Exploring a nanobody interface on a Klebsiella putative pilin chaperone

The starting nanobody covers a patch of beta strands and an adjoining loop on its target, a putative pilin chaperone from Klebsiella. Much of this surface is serine and alanine, with one phenylalanine offering a larger hydrophobic face.

Target sequence: MAAEKIAAEKALSWALAPTGNGLRVSNASARYITIDSITLNGQKHAAGMVAPFSSLEIAPKGVALRTLPAKFSFTTINDYGAVVNHNYPQ

Starting binder sequence: EVQLQESGGGLVQAGGSLRLSCAASGSTFIGIPMGWYRQAPGKQREVVAVILPNGVSGYVDSVKGRFTISRDNAKNTVYLQMNSLKPEDTAVYYCNVLQPPYDSSDEWGKGTLVTVSS

The predicted pose of the binder on its target:
């Protein structure tokens, strides 16, 4: 089989964090996915590196989330160090 | 509150197959990424396979091509088909929502023991 060259947005799944204080992003790929930022209502928030087959909780400052936002954008850093823009939902 | 019950483990000879089941109650797993994990004696629990709500799945290299994760949303159940089993696959197997590494904040089931003999 070809290696898992799944585009970052296809390998990621977003949900409300169980704590209610942010988002949880899950990575179904065998690769680290670095999320540079997430943009909610025009405001950028720092995110982080999501380990293979794992999740990461992102707690955006100044944003109270009661439900998963219907739309937002996020950026990843590819293997060449370039920032790549993505939209949720995919 | 989600309650998880793993089943389907047992003793099997190397080269054999087992199918594990993870039934959830209390609420639905639809829309939630799920994973199978295993813990061998004296080792840390490790991810084996994951499945996203849309059916996209991923596997660690050691099981790729031998194990298949699937989900049946109508039954609120996740499965792990394990083929070509090796003694190295011996472990207690657990299912859960997809976890951050080394995070103990979520509840775990009792697991199901898989023993693969040579």
């Amino acid at each position: 089989m070809a290696a898992e060259k799944i585009a970052a947005e296809k390998a990621l799944s977003w949900a409300l964090a169980p704590t209610g204080n942010g988002l949880r992003v899950s990575n179904a790929s065998a690769r680290y996915i670095t999320i540079d930022s997430i943009t909610l209502n025009g405001q950028k928030h720092a995110a982080g590196m999501v380990a293979p087959f794992s999740s990461l909780e992102i707690a955006p400052k100044g944003v109270a989330l009661r439900t998963l936002p219907a739309k937002f954008s996020f950026t990843t850093i590819n293997d060449y160090g370039a920032v790549v823009n993505h939209n949720y939902p995919q | 509150e989600v309650q998880l019950q793993e089943s389907g483990g047992g003793l099997v000879q190397a080269g054999g197959s087992l199918r594990l089941s993870c039934a959830a109650s209390g609420s639905t797993f639809i829309g939630i990424p799920m994973g199978w994990y295993r813990q061998a004696p004296g080792k840390q629990r490790e991810v084996v396979a994951v499945i996203l709500p849309n059916g996209v799945s991923g596997y660690v290299d050691s099981v790729k091509g031998r194990f298949t994760i699937s989900r049946d949303n109508a039954k609120n159940t996740v499965y792990l088909q394990m083929n070509s089993l090796k003694p190295e696959d011996t472990a207690v197997y657990y299912c859960n929502v997809l976890q951050p590494p080394y995070d103990s904040s979520d509840e775990w089931g009792k697991g199901t023991l898989v023993t693969v003999s040579s």

All structures and outcomes here are computed predictions, and none comes from an assay. Residues are numbered sequentially along each chain, without an antibody numbering scheme.

At the start, binder Val47, Val50, Val60 and Leu98 gather around target Phe53, while binder Leu52 lies against target Ala11, Ser13 and Ala28. Each round makes one or more swaps in the best design so far and is compared with it.

What happens to affinity for the target when P53V is introduced into the binder?

Prediction: Computed affinity falls. Binder Pro53, in CDR2, only grazes target Ser13, yet with valine the binder cannot be placed reliably. So light a contact hardly explains the loss, and the proline ring may instead help shape the loop.

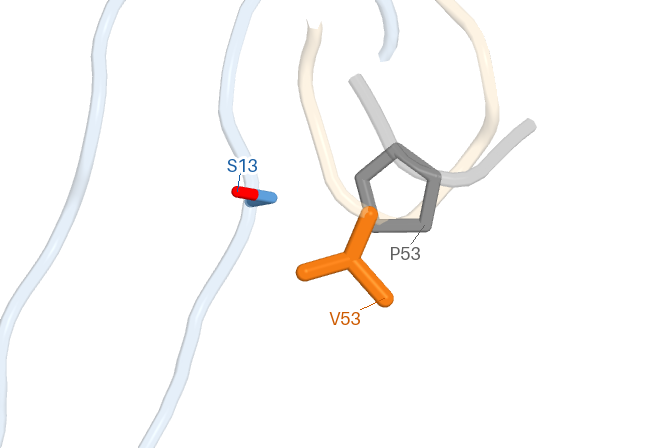
P53V is shown beside target Ser13, with the old side chain in gray, the new one in orange and the target residue in blue. These views use one predicted model apiece and draw its polar contacts as dashes; only those that persist from model to model count as bonds in the text.

Does Y102G strengthen or weaken the complex with the target?

Prediction: It strengthens the modelled complex and is carried forward. Neither tyrosine nor glycine at this CDR3 position keeps in contact with the target, and binder Pro101 loses its packing against target Ser54. The contacts do not explain the gain.

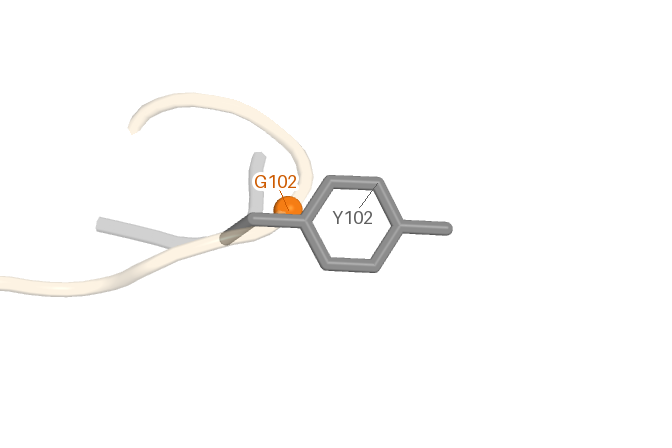
Y102G is shown with no target residue close enough to be drawn.

Is Q99E harmful or helpful to the complex?

Prediction: Harmful, so glutamine stays. Binder Gln99, in CDR3, forms a backbone-to-backbone hydrogen bond with target Ser55. Glutamate loses that bond and merely brushes target Arg24, Phe53, Ser54 and Ser55. Its negative charge seems to gain nothing from the nearby arginine.

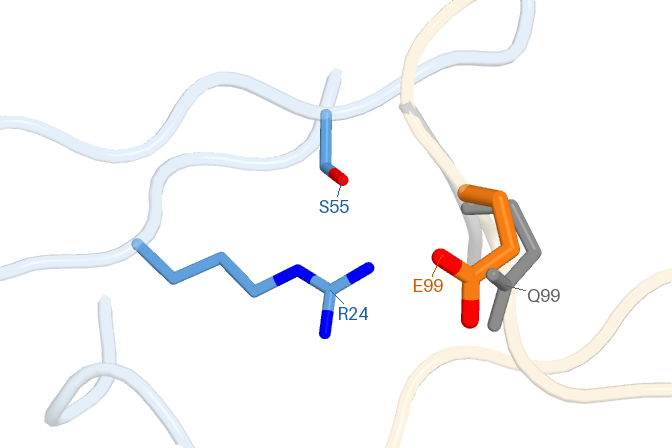
Q99E is shown with target Arg24 and Ser55.

How does P53L+G58A change binding to the target?

Prediction: It sharply erodes computed binding. In CDR2, binder Pro53 lightly touches target Ser13, and binder Gly58 skims target Ala28 and Phe53. After the swaps, no dependable arrangement of the complex emerges. Proline and glycine both have unusual backbone preferences, so the loop's shape may suffer, but the two effects cannot be separated.

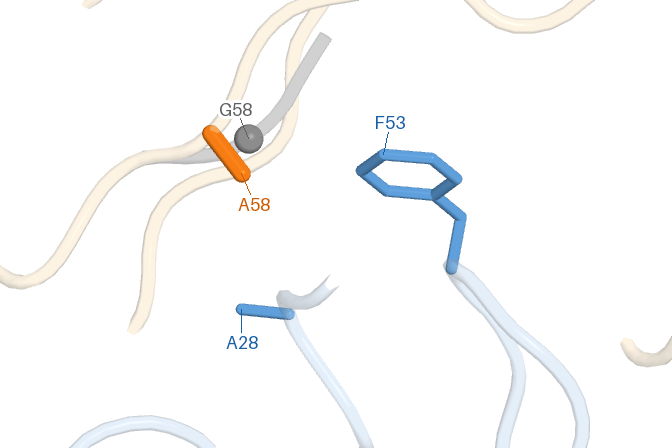
G58A is shown with target Ala28 and Phe53.

Is L98E likely to improve, impair or maintain binding?

Prediction: It likely impairs binding, by a large margin. Binder Leu98, in CDR3, rests against target Ser26, Phe53 and Ser54 while its backbone hydrogen-bonds to target Arg24 and Ser55. With glutamate, the binder's placement becomes uncertain. Burying a charge beside the aromatic ring is probably costly.

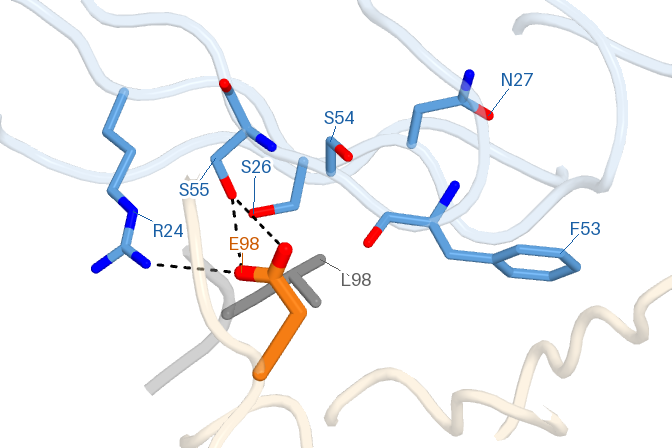
L98E is shown with target Arg24, Ser26, Asn27, Phe53, Ser54 and Ser55.

Does Q99Y make the binder stick better to the target?

Prediction: No, it makes modelled binding far worse. Binder Gln99 pairs its backbone with that of target Ser55, whereas the tyrosine variant yields no trustworthy complex. The bulky ring may hinder that pairing, which suggests that a side chain can matter even where the backbone makes the contact.

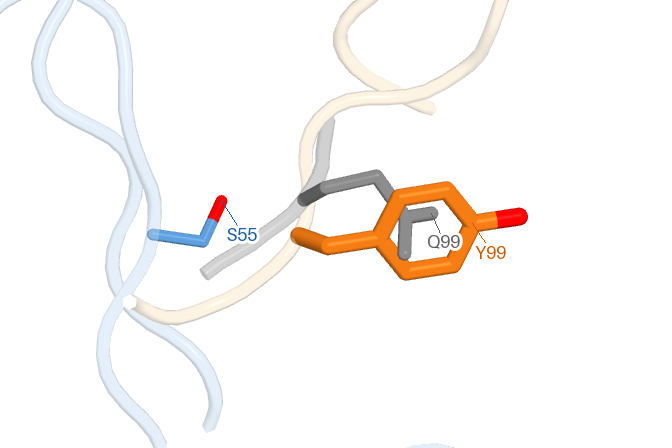
Q99Y is shown with target Ser55.

What happens to affinity when I32Y+Y59L is introduced?

Prediction: Computed affinity rises, and both swaps join Y102G in the best design so far. In CDR1, binder Ile32 has no lasting target contact, but Tyr32 lies against target Ala15 and hydrogen-bonds to the backbone of target Leu16. Binder position 59, in CDR2, only grazes target Phe53 with either side chain.

Elsewhere, binder Leu52 picks up packing with target Ala11, and binder Val56 with target Ala3 and Ile6. The longer reach of Tyr32 is a plausible source of the gain, although neither swap is tested alone.

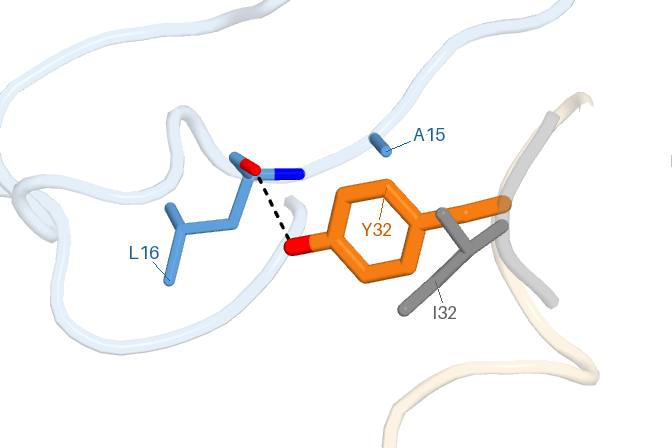
I32Y is shown with target Ala15 and Leu16.

Does L52F+V56F strengthen or weaken the complex?

Prediction: It weakens the modelled complex. In CDR2, binder Phe52 keeps leucine's contacts with target Ala11, Ser13 and Ala28 and adds Leu12, Ser26 and Asn27. Binder position 56 trades target Ala3 and Ile6 for Lys10, Ala11 and Ala28, and binder Tyr32 reaches target Pro18. However, binder Ser57 loses its backbone hydrogen bonds with target Met1 and Ala3. The two rings may displace the target's N-terminal segment.

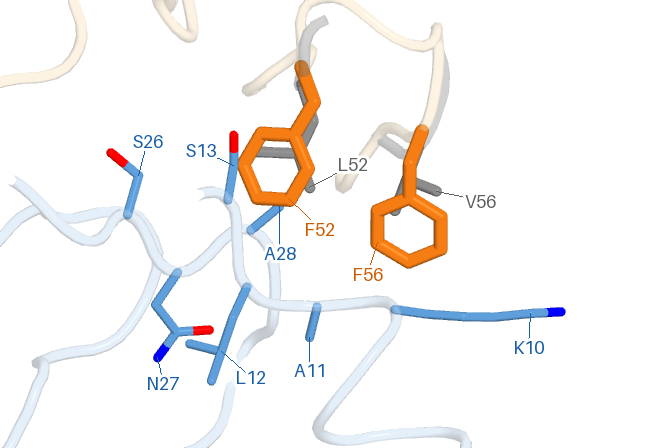
L52F+V56F is shown with target Lys10 to Ser13 and Ser26 to Ala28.

Is V56L+S57L harmful or helpful to the complex?

Prediction: Harmful. Binder Leu56 retains valine's contacts with target Ala3 and Ile6 and adds Met1 and Ala11. Next to it, binder Leu57 keeps the backbone bond with target Ala3 but drops the one with Met1, and binder Leu52 comes away from target Ala11. The extra bulk apparently fails to repay those losses.

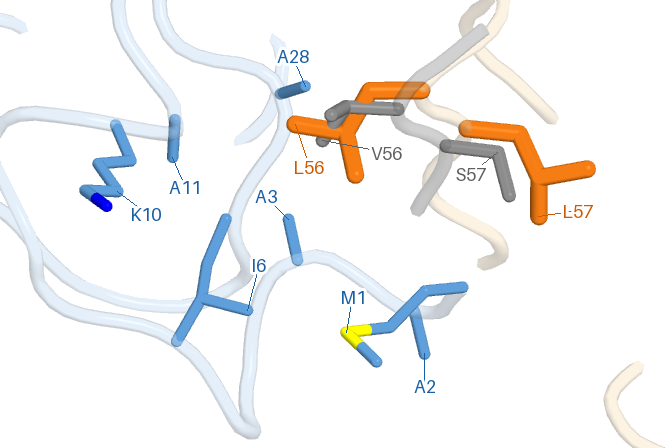
V56L+S57L is shown with target residues including Met1, Ala3, Ile6 and Ala11.

How does L52F alone change binding?

Prediction: It erodes computed binding. The ring again adds target Leu12, Ser26 and Asn27 to leucine's contacts, and binder Tyr32 again meets target Pro18. But binder Val56 loses target Ala3 and Ile6, and binder Ser57 loses its bond with target Met1. This ring alone seems enough to unsettle the N-terminal segment, so more contact at one position can cost contact nearby.

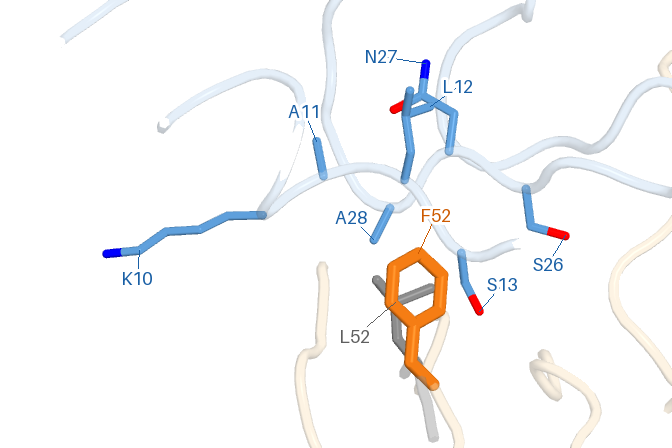
L52F is shown with target Lys10 to Ser13 and Ser26 to Ala28.

Is P33A likely to improve, impair or maintain binding?

Prediction: It likely improves binding greatly, and the swap is kept. Binder Pro33, in CDR1, presses on target Ser26, whereas alanine only brushes target Ser13 and Ser26. Its neighbours gain packing: binder Tyr32 with target Pro18, binder Leu52 with target Leu12, and binder Pro53 with target Ser13. Removing the rigid ring may let CDR1 and CDR2 settle closer to the surface.

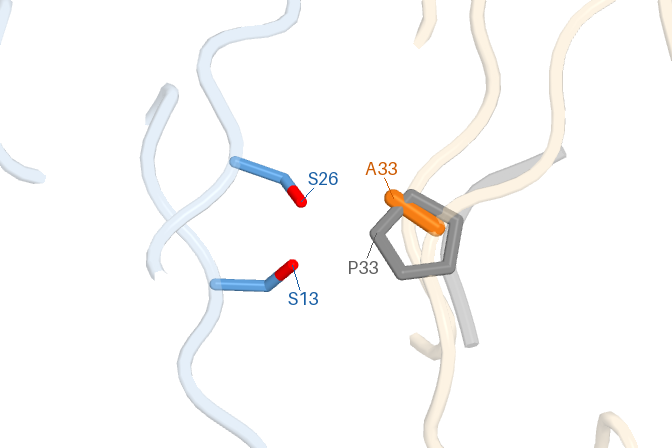
P33A is shown with target Ser13 and Ser26.

Does L52S make the binder stick better?

Prediction: No, modelled binding becomes much worse. Binder Leu52 now spans target Ala11, Leu12, Ser13 and Ala28, while serine scarcely reaches Ser13. Binder Val56 also loses target Ala3, and binder Ser57 loses its bonds with target Met1 and Ala3. A small polar side chain probably leaves this site underfilled.

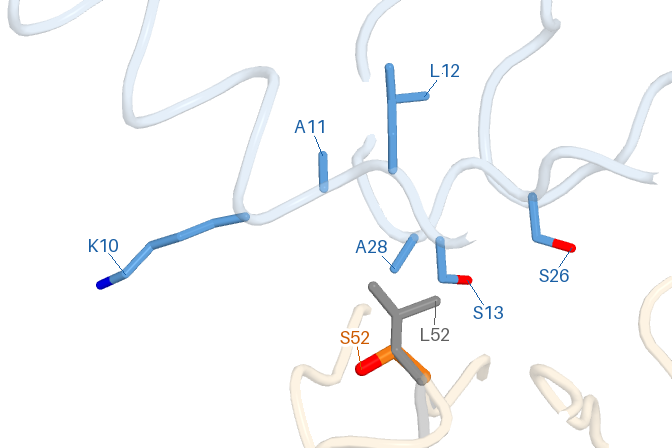
L52S is shown with target Lys10 to Ser13, Ser26 and Ala28.

What happens to affinity when A33G is introduced?

Prediction: Computed affinity falls. Glycine, like alanine, makes only glancing contact with target Ser13 and Ser26. Packing is lost between binder Leu52 and target Ala11, binder Pro53 and target Ser13, and binder Val56 and target Ala3. Alanine may strike a balance, being smaller than proline but less flexible than glycine.

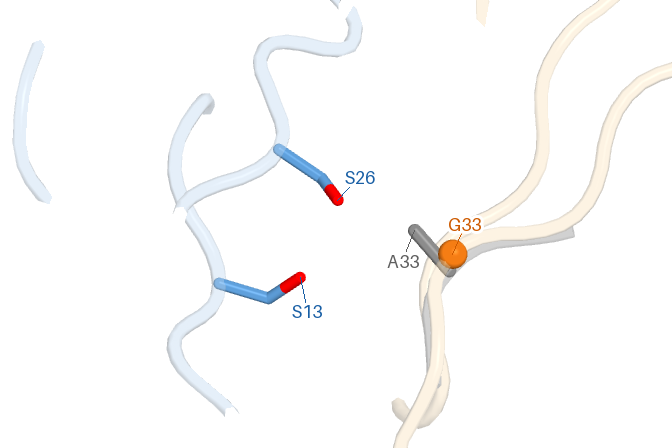
A33G is shown with target Ser13 and Ser26.

Does G58P strengthen or weaken the complex?

Prediction: It greatly weakens the modelled complex. Proline sits against target Ala28 and Phe53, which binder Gly58 only skims. In exchange, binder Leu52, Pro53 and Val56 lose their packing with target Leu12, Ser13 and Ala3, respectively. Proline's restricted backbone may distort the rest of CDR2.

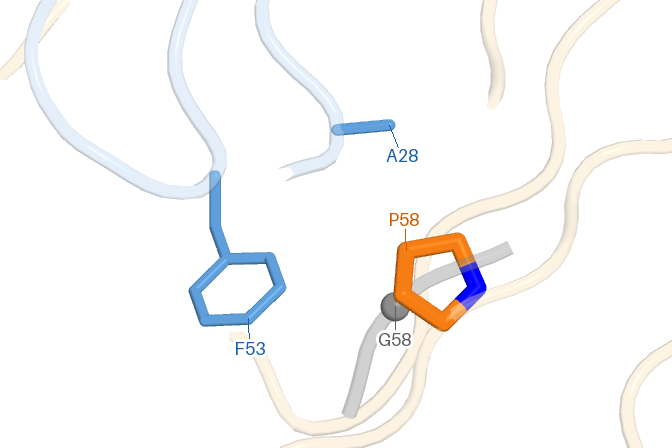
G58P is shown with target Ala28 and Phe53.

Is P53A+L98F harmful or helpful to the complex?

Prediction: Very harmful. Beforehand, binder Pro53 rests on target Ser13, and binder Leu98 packs against target Ser26, Phe53 and Ser54, with backbone bonds to target Arg24 and Ser55. Afterwards, the binder has no reliable position. A looser CDR2, an oversized ring in CDR3 or both could be responsible.

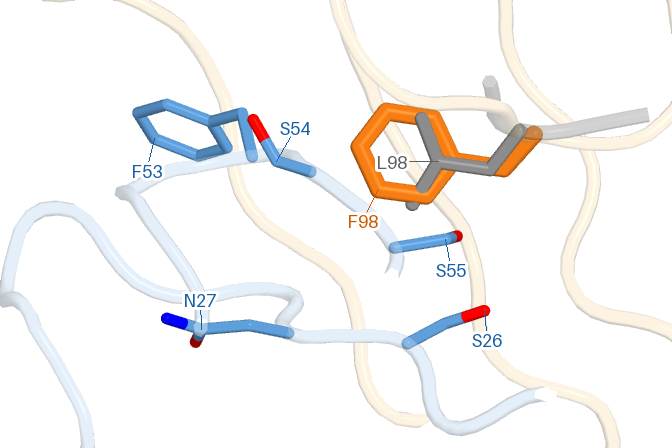
L98F is shown with target Ser26, Asn27, Phe53, Ser54 and Ser55.

How does Y32R change binding?

Prediction: It leaves computed binding about as it is, and tyrosine stays. Arginine preserves the hydrogen bond to the backbone of target Leu16 but gives up the ring's packing with target Ala15 and Pro18. Binder Pro53 also loses target Ser13. Reaching that backbone may matter more here than being aromatic.

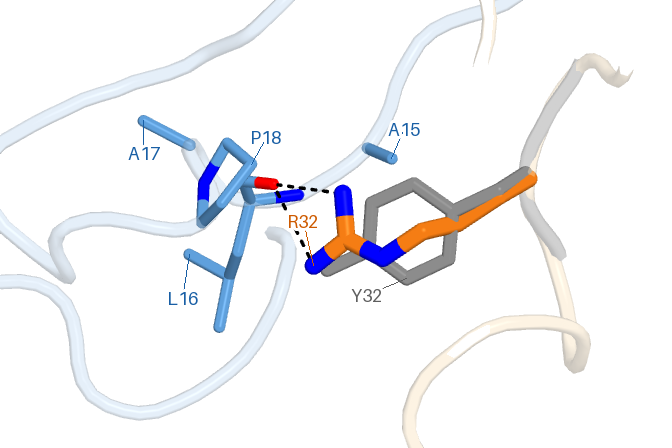
Y32R is shown with target Ala15, Leu16, Ala17 and Pro18.

Is L52T likely to improve, impair or maintain binding?

Prediction: It likely impairs binding. Threonine keeps leucine's contact with target Ser13 but loses Ala11, Leu12 and Ala28. Binder Val56 parts from target Ala3 and Ile6, and binder Ser57 from target Met1. Like serine, threonine appears too short and polar for the site.

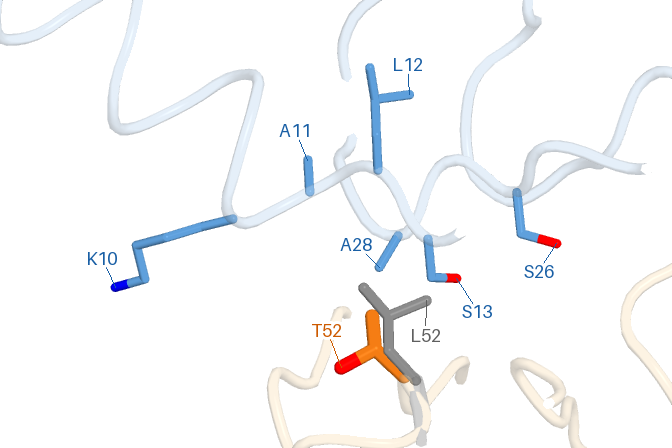
L52T is shown with target Lys10 to Ser13, Ser26 and Ala28.

Does L52T+Q99L make the binder stick better?

Prediction: No, it makes modelled binding worse. Binder Thr52 again packs only against target Ser13, with the same losses along the target's N-terminal segment. Binder Leu99 preserves glutamine's backbone bond with target Ser55. The result resembles L52T alone, so leucine may be tolerated at position 99, but it does not rescue the design.

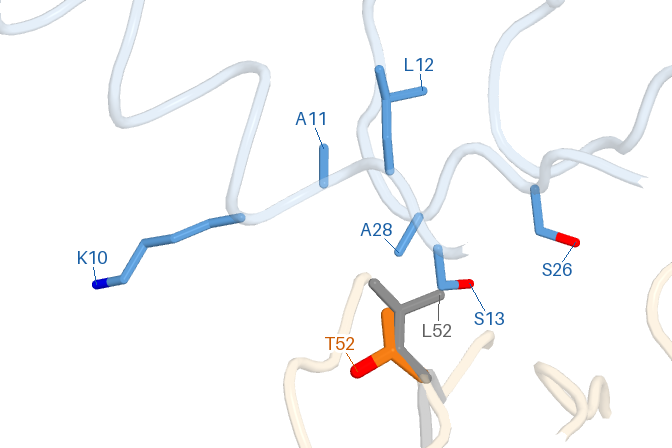
L52T is shown among target Lys10 to Ser13, Ser26 and Ala28.

What happens to affinity when V56Q+Q99Y is introduced?

Prediction: Computed affinity falls steeply. Binder Gln56 gives up valine's packing with target Ala3 and Ile6 and just grazes Lys10, while binder Ser57 loses its bonds with target Met1 and Ala3. The backbone of binder Tyr99 bonds to target Ser54 instead of Ser55. Since Q99Y alone is very damaging in an earlier round, the share due to V56Q is unclear.

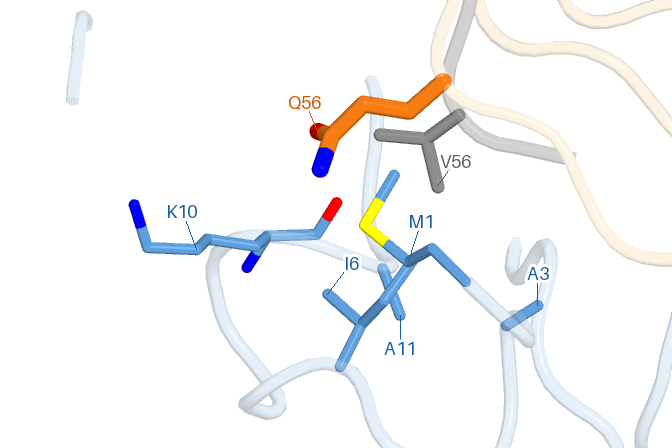
V56Q is shown with target Met1, Ala3, Ile6, Lys10 and Ala11.

Which design comes out best overall?

It is the one carrying I32Y+P33A+Y59L+Y102G. It is predicted to bind far better than the starting nanobody, and its interface is modelled with confidence.

Final binder sequence: EVQLQESGGGLVQAGGSLRLSCAASGSTFIGYAMGWYRQAPGKQREVVAVILPNGVSGLVDSVKGRFTISRDNAKNTVYLQMNSLKPEDTAVYYCNVLQPPGDSSDEWGKGTLVTVSS

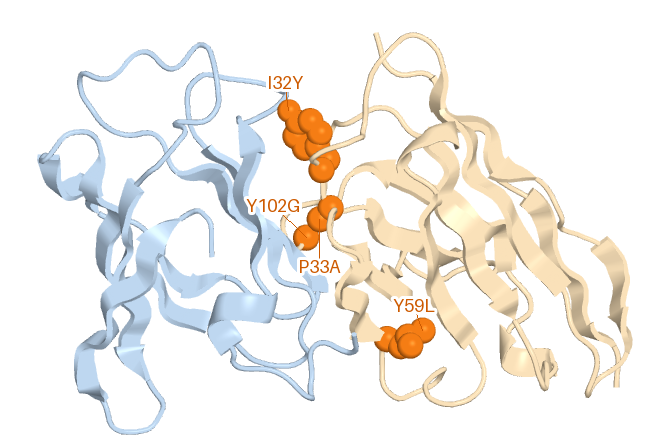
The whole final complex is shown with the target in pale blue, the binder in pale orange and the side chains that differ from the start as orange spheres.

What does this target want from a binder?

The predictions favor aliphatic side chains around target Phe53, supplied by binder Val47, Val50, Val60 and Leu98, though the three valines are never varied. Backbone hydrogen bonds secure this area, from binder Leu98 to target Arg24 and Ser55 and from binder Gln99 to target Ser55. Glutamate at either binder position, or tyrosine at 99, fares poorly.

In CDR2, they favor a medium-sized hydrophobic residue at binder position 52, where leucine covers target Ala11, Leu12, Ser13 and Ala28 and outperforms phenylalanine, threonine and serine. They also favor keeping binder Pro53 and Gly58, probably for loop shape, and binder Val56 and Ser57 against the target's N-terminal segment.

In CDR1, they favor alanine over proline or glycine at binder position 33, and a long hydrogen-bonding side chain at 32, tyrosine or arginine, that reaches the backbone of target Leu16. Glycine is preferred to tyrosine at binder position 102, for reasons the contacts do not reveal. Above all, the predictions argue against bulk in CDR2 that adds local contact while pulling neighbouring residues off the target.